Designing a nanobody against archaeal ribosomal protein uS17

The target is small ribosomal subunit protein uS17 from Archaea, possibly a single domain of it: MTKNIGLDVKAPDKECNDVNCPFHGNLPVRGQVFTGLVISNKMSATVVVKRTFEKLVTKYERYQKRQSKLHAHNPSCIDAKEGDIVKVAECRPLSKTKTFVVVEVV

The starting nanobody, numbered sequentially rather than by an antibody scheme: QVQLQESGGGLVQAGGSLRLSCAASGSTDSIHLMDWDRQAPGKQRELVATIFKYGKINYADSVKGRFTISRDNAKNTVYLQMNSLKPEDTAVYYCNADKKLSDDYFEGYWGQGTQVTVSS

Structure prediction before any mutation:
């Protein structure tokens, strides 16, 4: 059963058994949804995402550049691929570097 | 280190065309993708077009059908052909390259930008 996750996104048509899926498992999501480009999906159930829009920062641009790429959990019902535009939402830390989850392939 | 040099910006009338170039030099073997980004005054920087090392291409919805990204591997140069230009395309256009350091770590390099101004 695909849950309503409380965000304005299109839920996946497929189902999955992933406990870390916000739609089919037990993973609450929060905060703003960010749009990004998947630049790598070589890791198990994880994508590297580059934001498609960045905050205007003049004094601290170096720090913001390093934060423009993030790791997101990639539920199998969504199965985002390199080159896809995705929406990601913040979640509890799933690992040291993974605090986002893919919620939609645009 | 990767160095990026943009060129081809300028002033053009609405409906016109420009072709931007981005020449990459230095340690280019592990570049995974190259982008064109743009930033208009008071706006966020927007990802406009991407070309991956193996040829996959992505465009922002606002430019699909009007802009074409391409690459000349012999010259380590990426191009952005911009057709049917509109005043809202006015921005500084930046070339960006992401160098793959591992499966989960990419290092970004940026050019200094080239101004594109589209007058009505």
């Amino acid at each position: 059963m695909t849950k309503n996750i409380g965000l304005d996104v299109k839920a996946p048509d497929k189902e999955c058994n992933d406990v870390n899926c916000p739609f089919h498992g037990n993973l609450p999501v929060r905060g703003q949804v960010f749009t990004g480009l998947v630049i790598s999906n070589k890791m198990s159930a994880t994508v590297v995402v580059k934001r498609t829009f960045e905050k205007l920062v003049t004094k601290y641009e170096r720090y913001q550049k390093r934060q423009s790429k993030l790791h997101a959990h990639n539920p199998s019902c969504i199965d985002a691929k390199e080159g896809d535009i995705v929406k990601v939402a913040e979640c509890r830390p799933l690992s040291k570097t993974k605090t986002f989850v893919v919620v939609e392939v645009v | 280190q990767v160095q990026l040099q943009e060129s081809g910006g300028g002033l053009v009338q609405a409906g016109g065309s420009l072709r931007l170039s981005c020449a990459a030099s230095g340690s280019t073997d592990s570049i995974h993708l190259m982008d064109w980004d743009r930033q208009a005054p008071g706006k966020q920087r927007e990802l406009v077009a991407t070309i991956f090392k193996y040829g996959k291409i992505n465009y922002a919805d606002s430019v699909k059908g009007r802009f074409t990204i391409s690459r000349d591997n012999a010259k380590n140069t990426v191009y952005l052909q911009m057709n049917s230009l509109k005043p809202e395309d006015t921005a500084v256009y930046y070339c960006n390259a992401d160098k793959k350091l591992s499966d989960d770590y990419f290092e970004g390099y940026w050019g200094q930008g080239t101004q594109v101004t589209v007058s009505s």

All structures and binding effects here are computed, and only experiments could confirm them.

1. The first mutant changes binder Asn96 to Gln, in CDR3, and is predicted to be advantageous. Both amides hydrogen-bond to target Lys50, while binder Phe106 loses its contact with target Lys69. The longer glutamine may reach its partner more comfortably, but the contacts do not explain the gain. This mutant becomes the parent sequence, the design on which further edits are made.

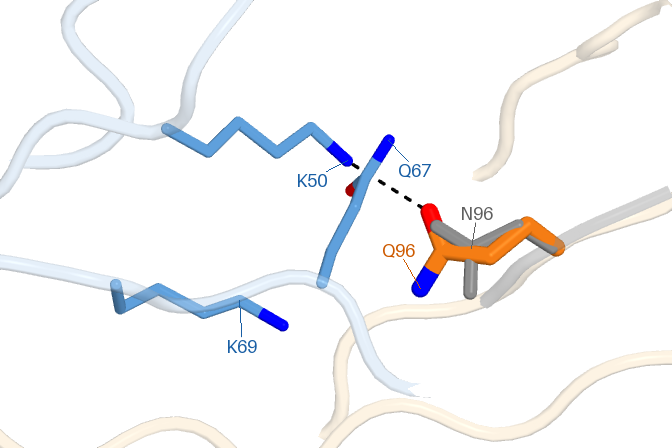
Asn96 to Gln, with the old side chain in gray, the new one in orange, and target Lys50, Gln67 and Lys69 in blue. The close-ups each come from a single predicted structure, whose polar contacts are dashed; some don't hold up in repeat predictions, and the text doesn't count them.

2. Changing binder Phe52 to Asn and Glu107 to Tyr is predicted to be very damaging. In the parent sequence, Phe52 of CDR2 lies against target Leu37, Ile39, Glu82 and Gly83, while Glu107 of CDR3 only grazes target Arg66 and Lys69. The mutant cannot be placed reliably on the target. A small polar amide is probably a poor cover for leucine and isoleucine, though either edit could be responsible. Neither is kept.

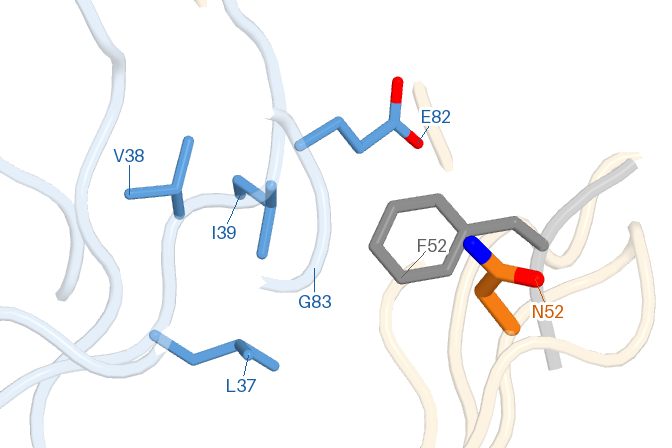
Phe52 to Asn, beside target Leu37, Ile39, Glu82 and Gly83.

3. Two CDR3 edits, Asp98 to Leu and Glu107 to His, are together predicted to be severely harmful. Binder Asp98 forms salt bridges with target Lys50 and Lys69, which leucine cannot make, whereas Glu107 sits at the margin. Lost charge pairing is a plausible cause, but the edits are not separated and no dependable binding arrangement emerges. The parent sequence stands.

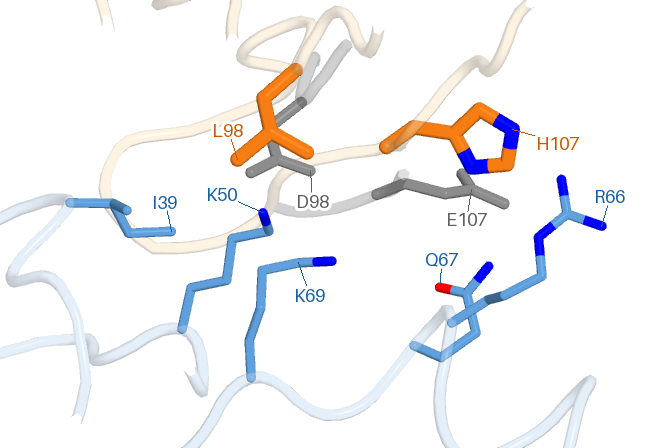
Asp98 to Leu and Glu107 to His, near target Lys50, Arg66 and Lys69.

4. In CDR1, Leu33 to Trp is predicted to be highly damaging. The binder's leucine rests against target Ile39, and with tryptophan there the position of the whole nanobody becomes uncertain. Both residues are hydrophobic, so the bulky indole may simply not fit. Leu33 stays.

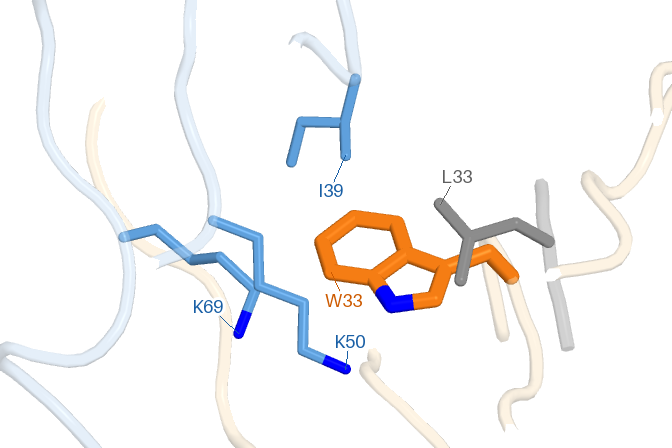
Leu33 to Trp, with target Ile39, Lys50 and Lys69.

5. Binder Phe52 to Leu is predicted to be very harmful. The leucine still reaches target Glu82 but gives up Leu37, Ile39 and Gly83, and the binder's framework residue Leu47 also parts from target Leu37. Hydrophobic character alone seems insufficient: a flat phenyl ring can span a surface that a shorter, branched chain cannot. The edit is discarded.

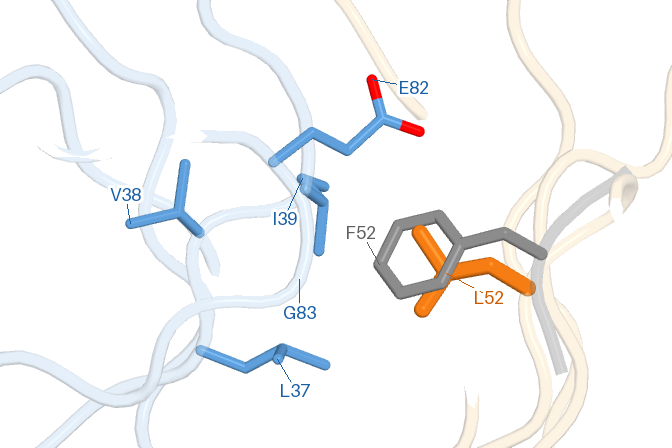
Phe52 to Leu, with target Leu37, Ile39, Glu82 and Gly83.

6. This mutant combines Lys56 to Arg in CDR2 with Asp104 to Lys in CDR3, and is predicted to be helpful. Arg56 keeps the lysine's hydrogen bond to the backbone of target Glu82, and adds contact with Gly83 and a salt bridge to Asp84, as its broad guanidinium group can serve several partners at once. Lys104 preserves the contacts with target Met43 and His71, including a backbone hydrogen bond to the latter, and its longer chain also meets and hydrogen-bonds to target Thr97. Binder Asp103 loses a backbone hydrogen bond to target Ser40. Either edit or both may supply the gain, and both join Gln96 in the new parent sequence.

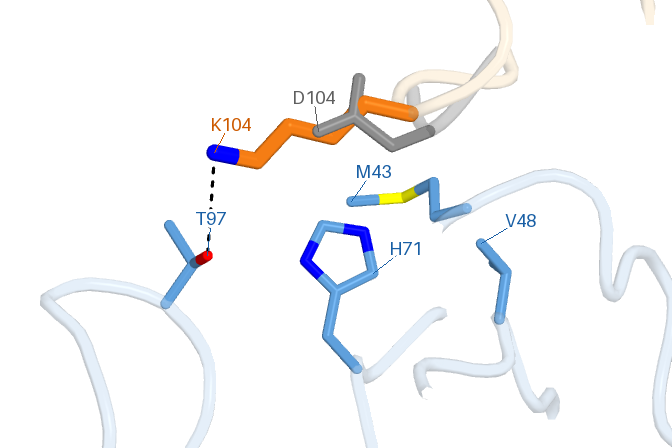
Asp104 to Lys, among target Met43, Val48, His71 and Thr97.

7. Returning binder Arg56 to Lys while changing Phe106 to Glu is predicted to be strongly damaging. Phe106, in CDR3, covers target Ile39, Ser40 and Val48, a largely nonpolar strand surface where burying a carboxylate should be costly. Arginine's added contacts are also at risk. With no trustworthy model of the complex, the two effects cannot be told apart, and both edits are dropped.

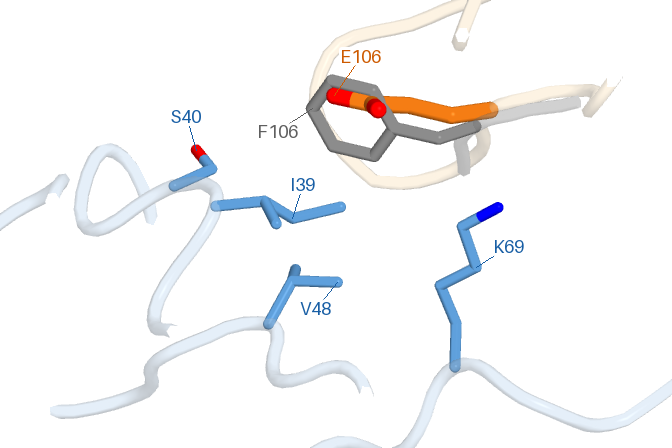
Phe106 to Glu, laid onto the parent's pose beside target Ile39, Ser40, Val48 and Lys69.

8. The binder edits Phe52 to Ile and Gly108 to Asp are jointly predicted to be very harmful. Like leucine, isoleucine retains only target Glu82 from the ring's contacts. Binder Leu47 also separates from target Lys50, and binder Asn58 from target Ile85. In CDR3, where glycine merely brushes target Lys69, Asp108 makes a salt bridge to it and a hydrogen bond to Ser68. These additions apparently fail to make up for the lost packing, and the parent sequence is retained.

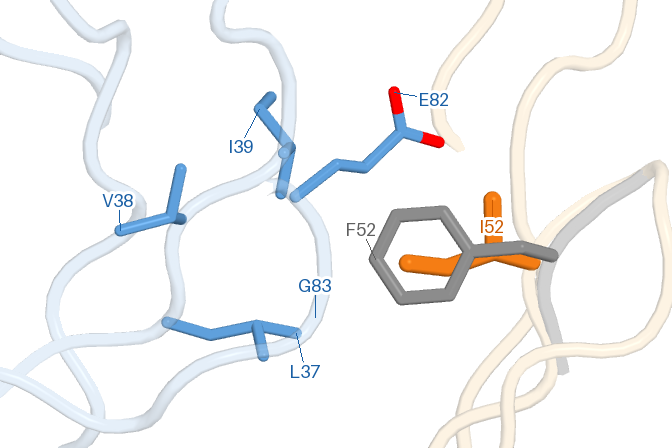
Phe52 to Ile, next to target Leu37, Ile39, Glu82 and Gly83.

9. Within CDR3, Gln96 to Lys with Asp103 to Gly is predicted to be severely damaging. Lys96 replaces a hydrogen bond to target Lys50 with a like charge close beside it. Gly103 lacks the aspartate's contact with target Lys42, and binder Leu47 and Lys104 lose their packing against target Lys50 and Thr97, respectively. Charge repulsion is a likely contributor, although glycine may also loosen the loop. Neither edit goes forward.

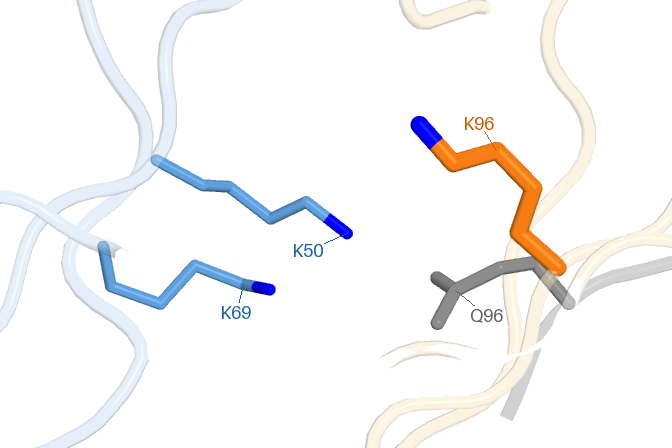
Gln96 to Lys, with target Lys50 and Lys69.

10. Binder Phe52 to Leu, now made alongside the inherited Arg56 and Lys104, is predicted to be harmful. Leucine again holds only target Glu82. Binder His32 trades a hydrogen bond to target Glu82 for packing against Ile39, binder Arg45 gains a salt bridge to target Glu54, and binder Leu47 leaves target Lys50. The penalty is milder than in mutant 5, but these adjustments do not appear to replace the ring, so Phe52 remains.

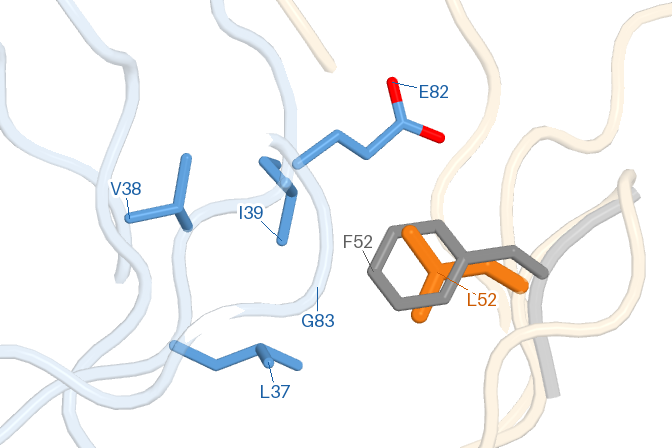
Phe52 to Leu, shown against target Leu37, Val38, Ile39, Glu82 and Gly83.

11. Pairing Asp98 to Gln with Phe106 to Ser in CDR3 is predicted to be highly harmful. Glutamine lacks the charge that pairs with target Lys50 and Lys69, and serine is too small to replace a ring lying across target Ile39, Ser40 and Val48. Either loss could explain why no clear binding mode is found. The mutant is set aside.

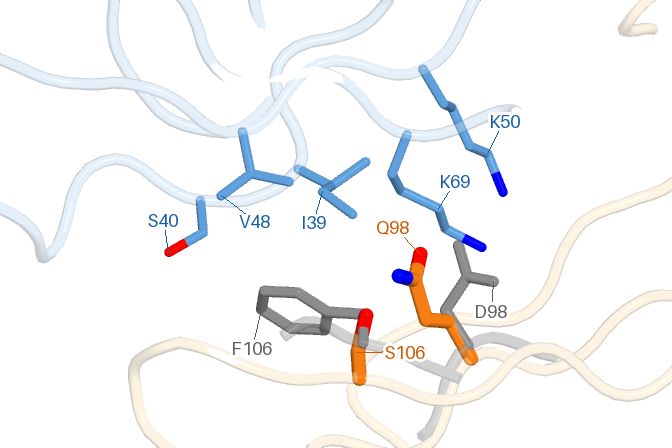
Phe106 to Ser and Asp98 to Gln, superimposed on the parent's pose near target Ile39, Val48, Lys50 and Lys69.

12. A mutant with binder Leu33 to Glu and Phe106 to Tyr is predicted to be very damaging. Locally, little seems amiss: Glu33 still touches target Ile39 and adds a salt bridge to Lys50, while Tyr106 keeps the ring's contacts and adds target Lys69. Farther away, however, binder framework residues Gln44, Arg45 and Glu46 lose contacts with the target loop at Phe53 and Glu54, including a hydrogen bond between the backbones. Accommodating the new polar groups may shift the nanobody at that edge's expense. Neither edit is adopted.

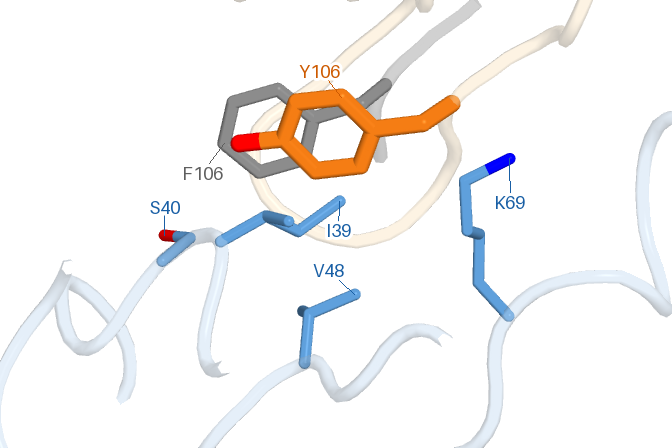
Phe106 to Tyr, beside target Ile39, Ser40, Val48 and Lys69.

13. On its own, binder Asp98 to Leu is predicted to be severely harmful. Leucine settles against target Ile39 and Lys69, but the salt bridges to Lys50 and Lys69 disappear. Binder His32, Gln44 and Leu47 also lose contacts, while Glu107 and Gly108 gain them with target Lys65. This single edit shows that Asp98 matters in the predictions, probably because nonpolar packing cannot balance the neighboring positive charges. The aspartate is kept.

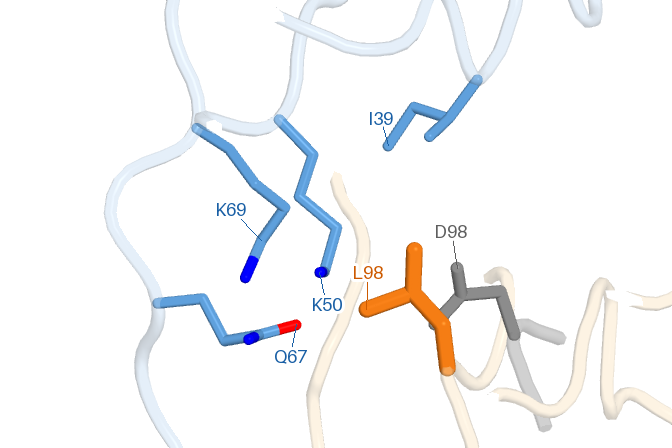
Asp98 to Leu, among target Ile39, Lys50, Gln67 and Lys69.

14. Binder Phe52 to Leu together with Arg56 to Lys is predicted to be damaging. Leu52 once more contacts only target Glu82, and Lys56 just skims Glu82 and Gly83, without arginine's hydrogen bond or its salt bridge to target Asp84. The outcome resembles that of mutant 10, so losing the ring may account for much of it. The parent sequence is unchanged.

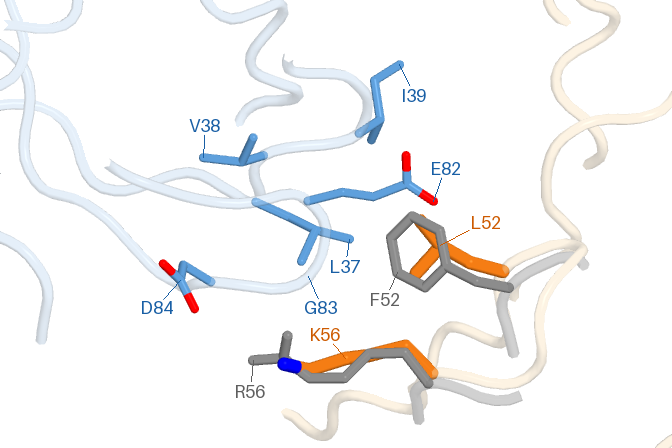
Phe52 to Leu and Arg56 to Lys, with target Leu37, Ile39, Glu82, Gly83 and Asp84.

15. Changing Thr50 to Phe in CDR2 and Asp98 to Ala in CDR3 is predicted to be strongly harmful. Binder Thr50 already touches target Leu37, so a phenyl ring may crowd the site, and alanine cannot pair with target Lys50 or Lys69. The modelled complex is too uncertain to interpret. Since losing Asp98 might be enough, this says little about binder position 50. Both edits are rejected.

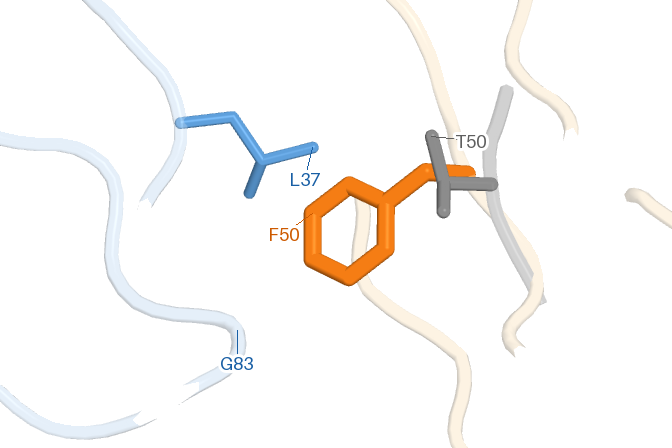
Thr50 to Phe, near target Leu37 and Gly83.

16. In CDR3, Asp103 to Asn is predicted to be tolerated, with essentially no change. The similarly shaped amide maintains contact with target Lys42, and binder Arg56 gains a hydrogen bond to the backbone of target Gly83. Negative charge appears dispensable here: an aspartate beside a lysine does not always form a salt bridge. With no clear gain, the parent sequence keeps Asp103.

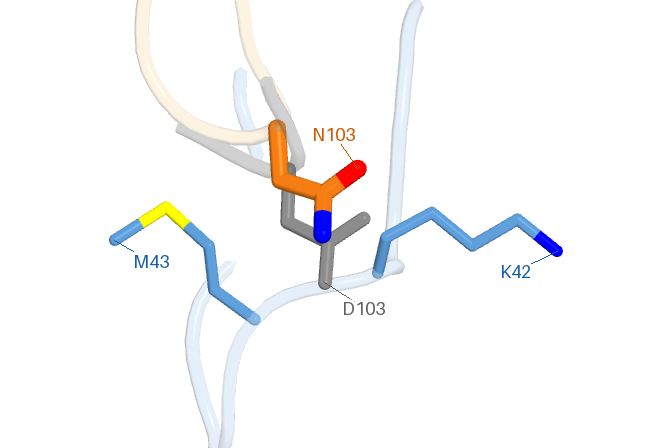
Asp103 to Asn, next to target Lys42 and Met43.

17. Binder Phe52 to Tyr is predicted to be highly damaging. Tyrosine stays against target Leu37, Glu82 and Gly83 and hydrogen-bonds to the backbone of Val38, but loses Ile39. Binder Leu47 comes away from target Leu37, and binder Gln44 and Arg45 from target Glu54. Making room for the hydroxyl may displace the ring and the framework with it, suggesting that this site needs phenylalanine's particular shape. The edit is not kept.

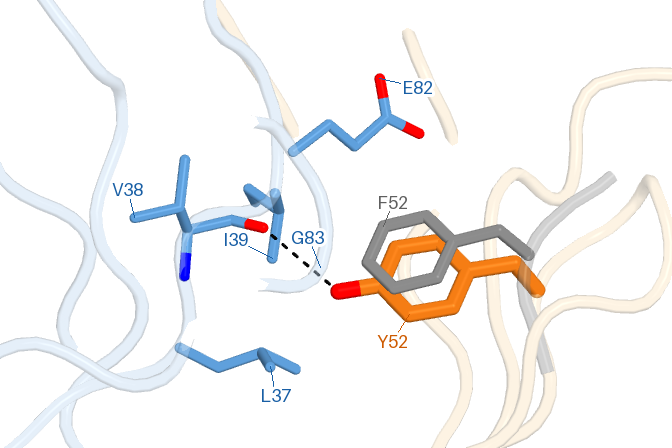
Phe52 to Tyr, with target Leu37, Val38, Ile39, Glu82 and Gly83.

18. The CDR3 edit Phe106 to Leu is predicted to be harmful. Leucine keeps target Ile39 and picks up Lys69, but no longer covers Ser40 or Val48. New polar contacts from binder Arg45 to target Arg51 and Glu54, and from binder Asp103 to target Ser40, seem not to compensate. The ring's breadth probably matters here too, and Phe106 stays.

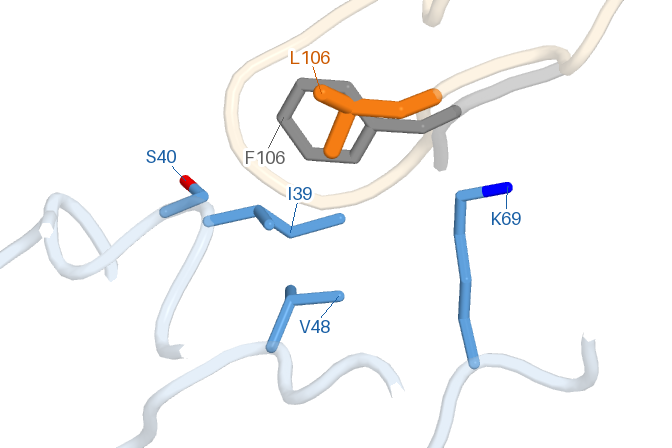
Phe106 to Leu, alongside target Ile39, Ser40, Val48 and Lys69.

19. Combining binder Phe52 to Arg with Asp98 to Lys is predicted to be severely damaging. The first edit would bring a charge onto target Leu37 and Ile39, and the second would turn attraction to target Lys50 and Lys69 into repulsion. Both are plausible causes, but no reliable structure is obtained and their shares are unknown. The parent sequence stands.

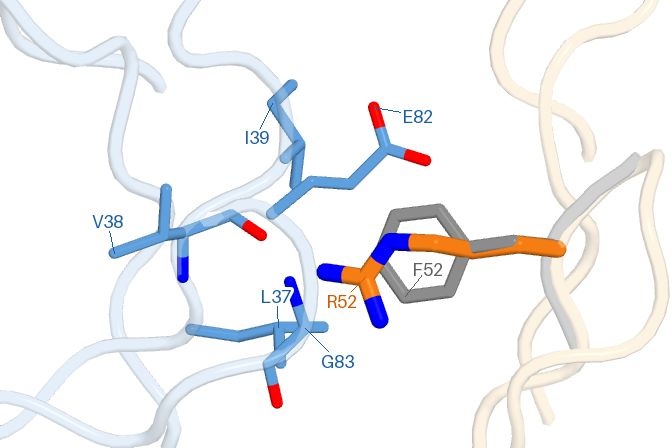
Phe52 to Arg, laid onto the parent's pose near target Leu37, Ile39, Glu82 and Gly83.

The best design overall is mutant 6, carrying Lys56 to Arg, Asn96 to Gln and Asp104 to Lys. It is predicted to bind better than the starting nanobody, with moderate confidence in the modelled interface.

Its sequence is: QVQLQESGGGLVQAGGSLRLSCAASGSTDSIHLMDWDRQAPGKQRELVATIFKYGRINYADSVKGRFTISRDNAKNTVYLQMNSLKPEDTAVYYCQADKKLSDKYFEGYWGQGTQVTVSS

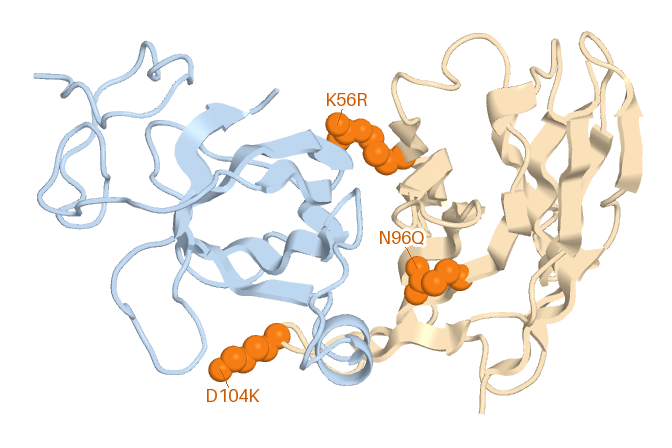
The final complex, with the target in pale blue, the binder in pale orange, and the changed side chains Arg56, Gln96 and Lys104 as orange spheres.

For this target, the predictions favor a binder that lays phenyl rings on the exposed strands: Phe52 over target Leu37 and Ile39, and Phe106 over target Ile39, Ser40 and Val48, with binder Leu33 also against Ile39. Facing the target's Lys50 and Lys69, they favor a negative charge at binder position 98, supported by a neutral glutamine at 96. Long, basic side chains at binder positions 56 and 104 are favored as a pair, reaching target Asp84 and Thr97, while position 103 accepts either aspartate or asparagine.

The predictions argue against smaller or more polar replacements for either ring, even tyrosine at binder position 52. They also disfavor tryptophan's bulk at 33, removal of the charge at 98 and, judging from paired edits, positive charge facing target Lys50. A new hydrogen bond or salt bridge is not expected to help if it costs hydrophobic packing or pulls the binder's framework away from target Phe53 and Glu54.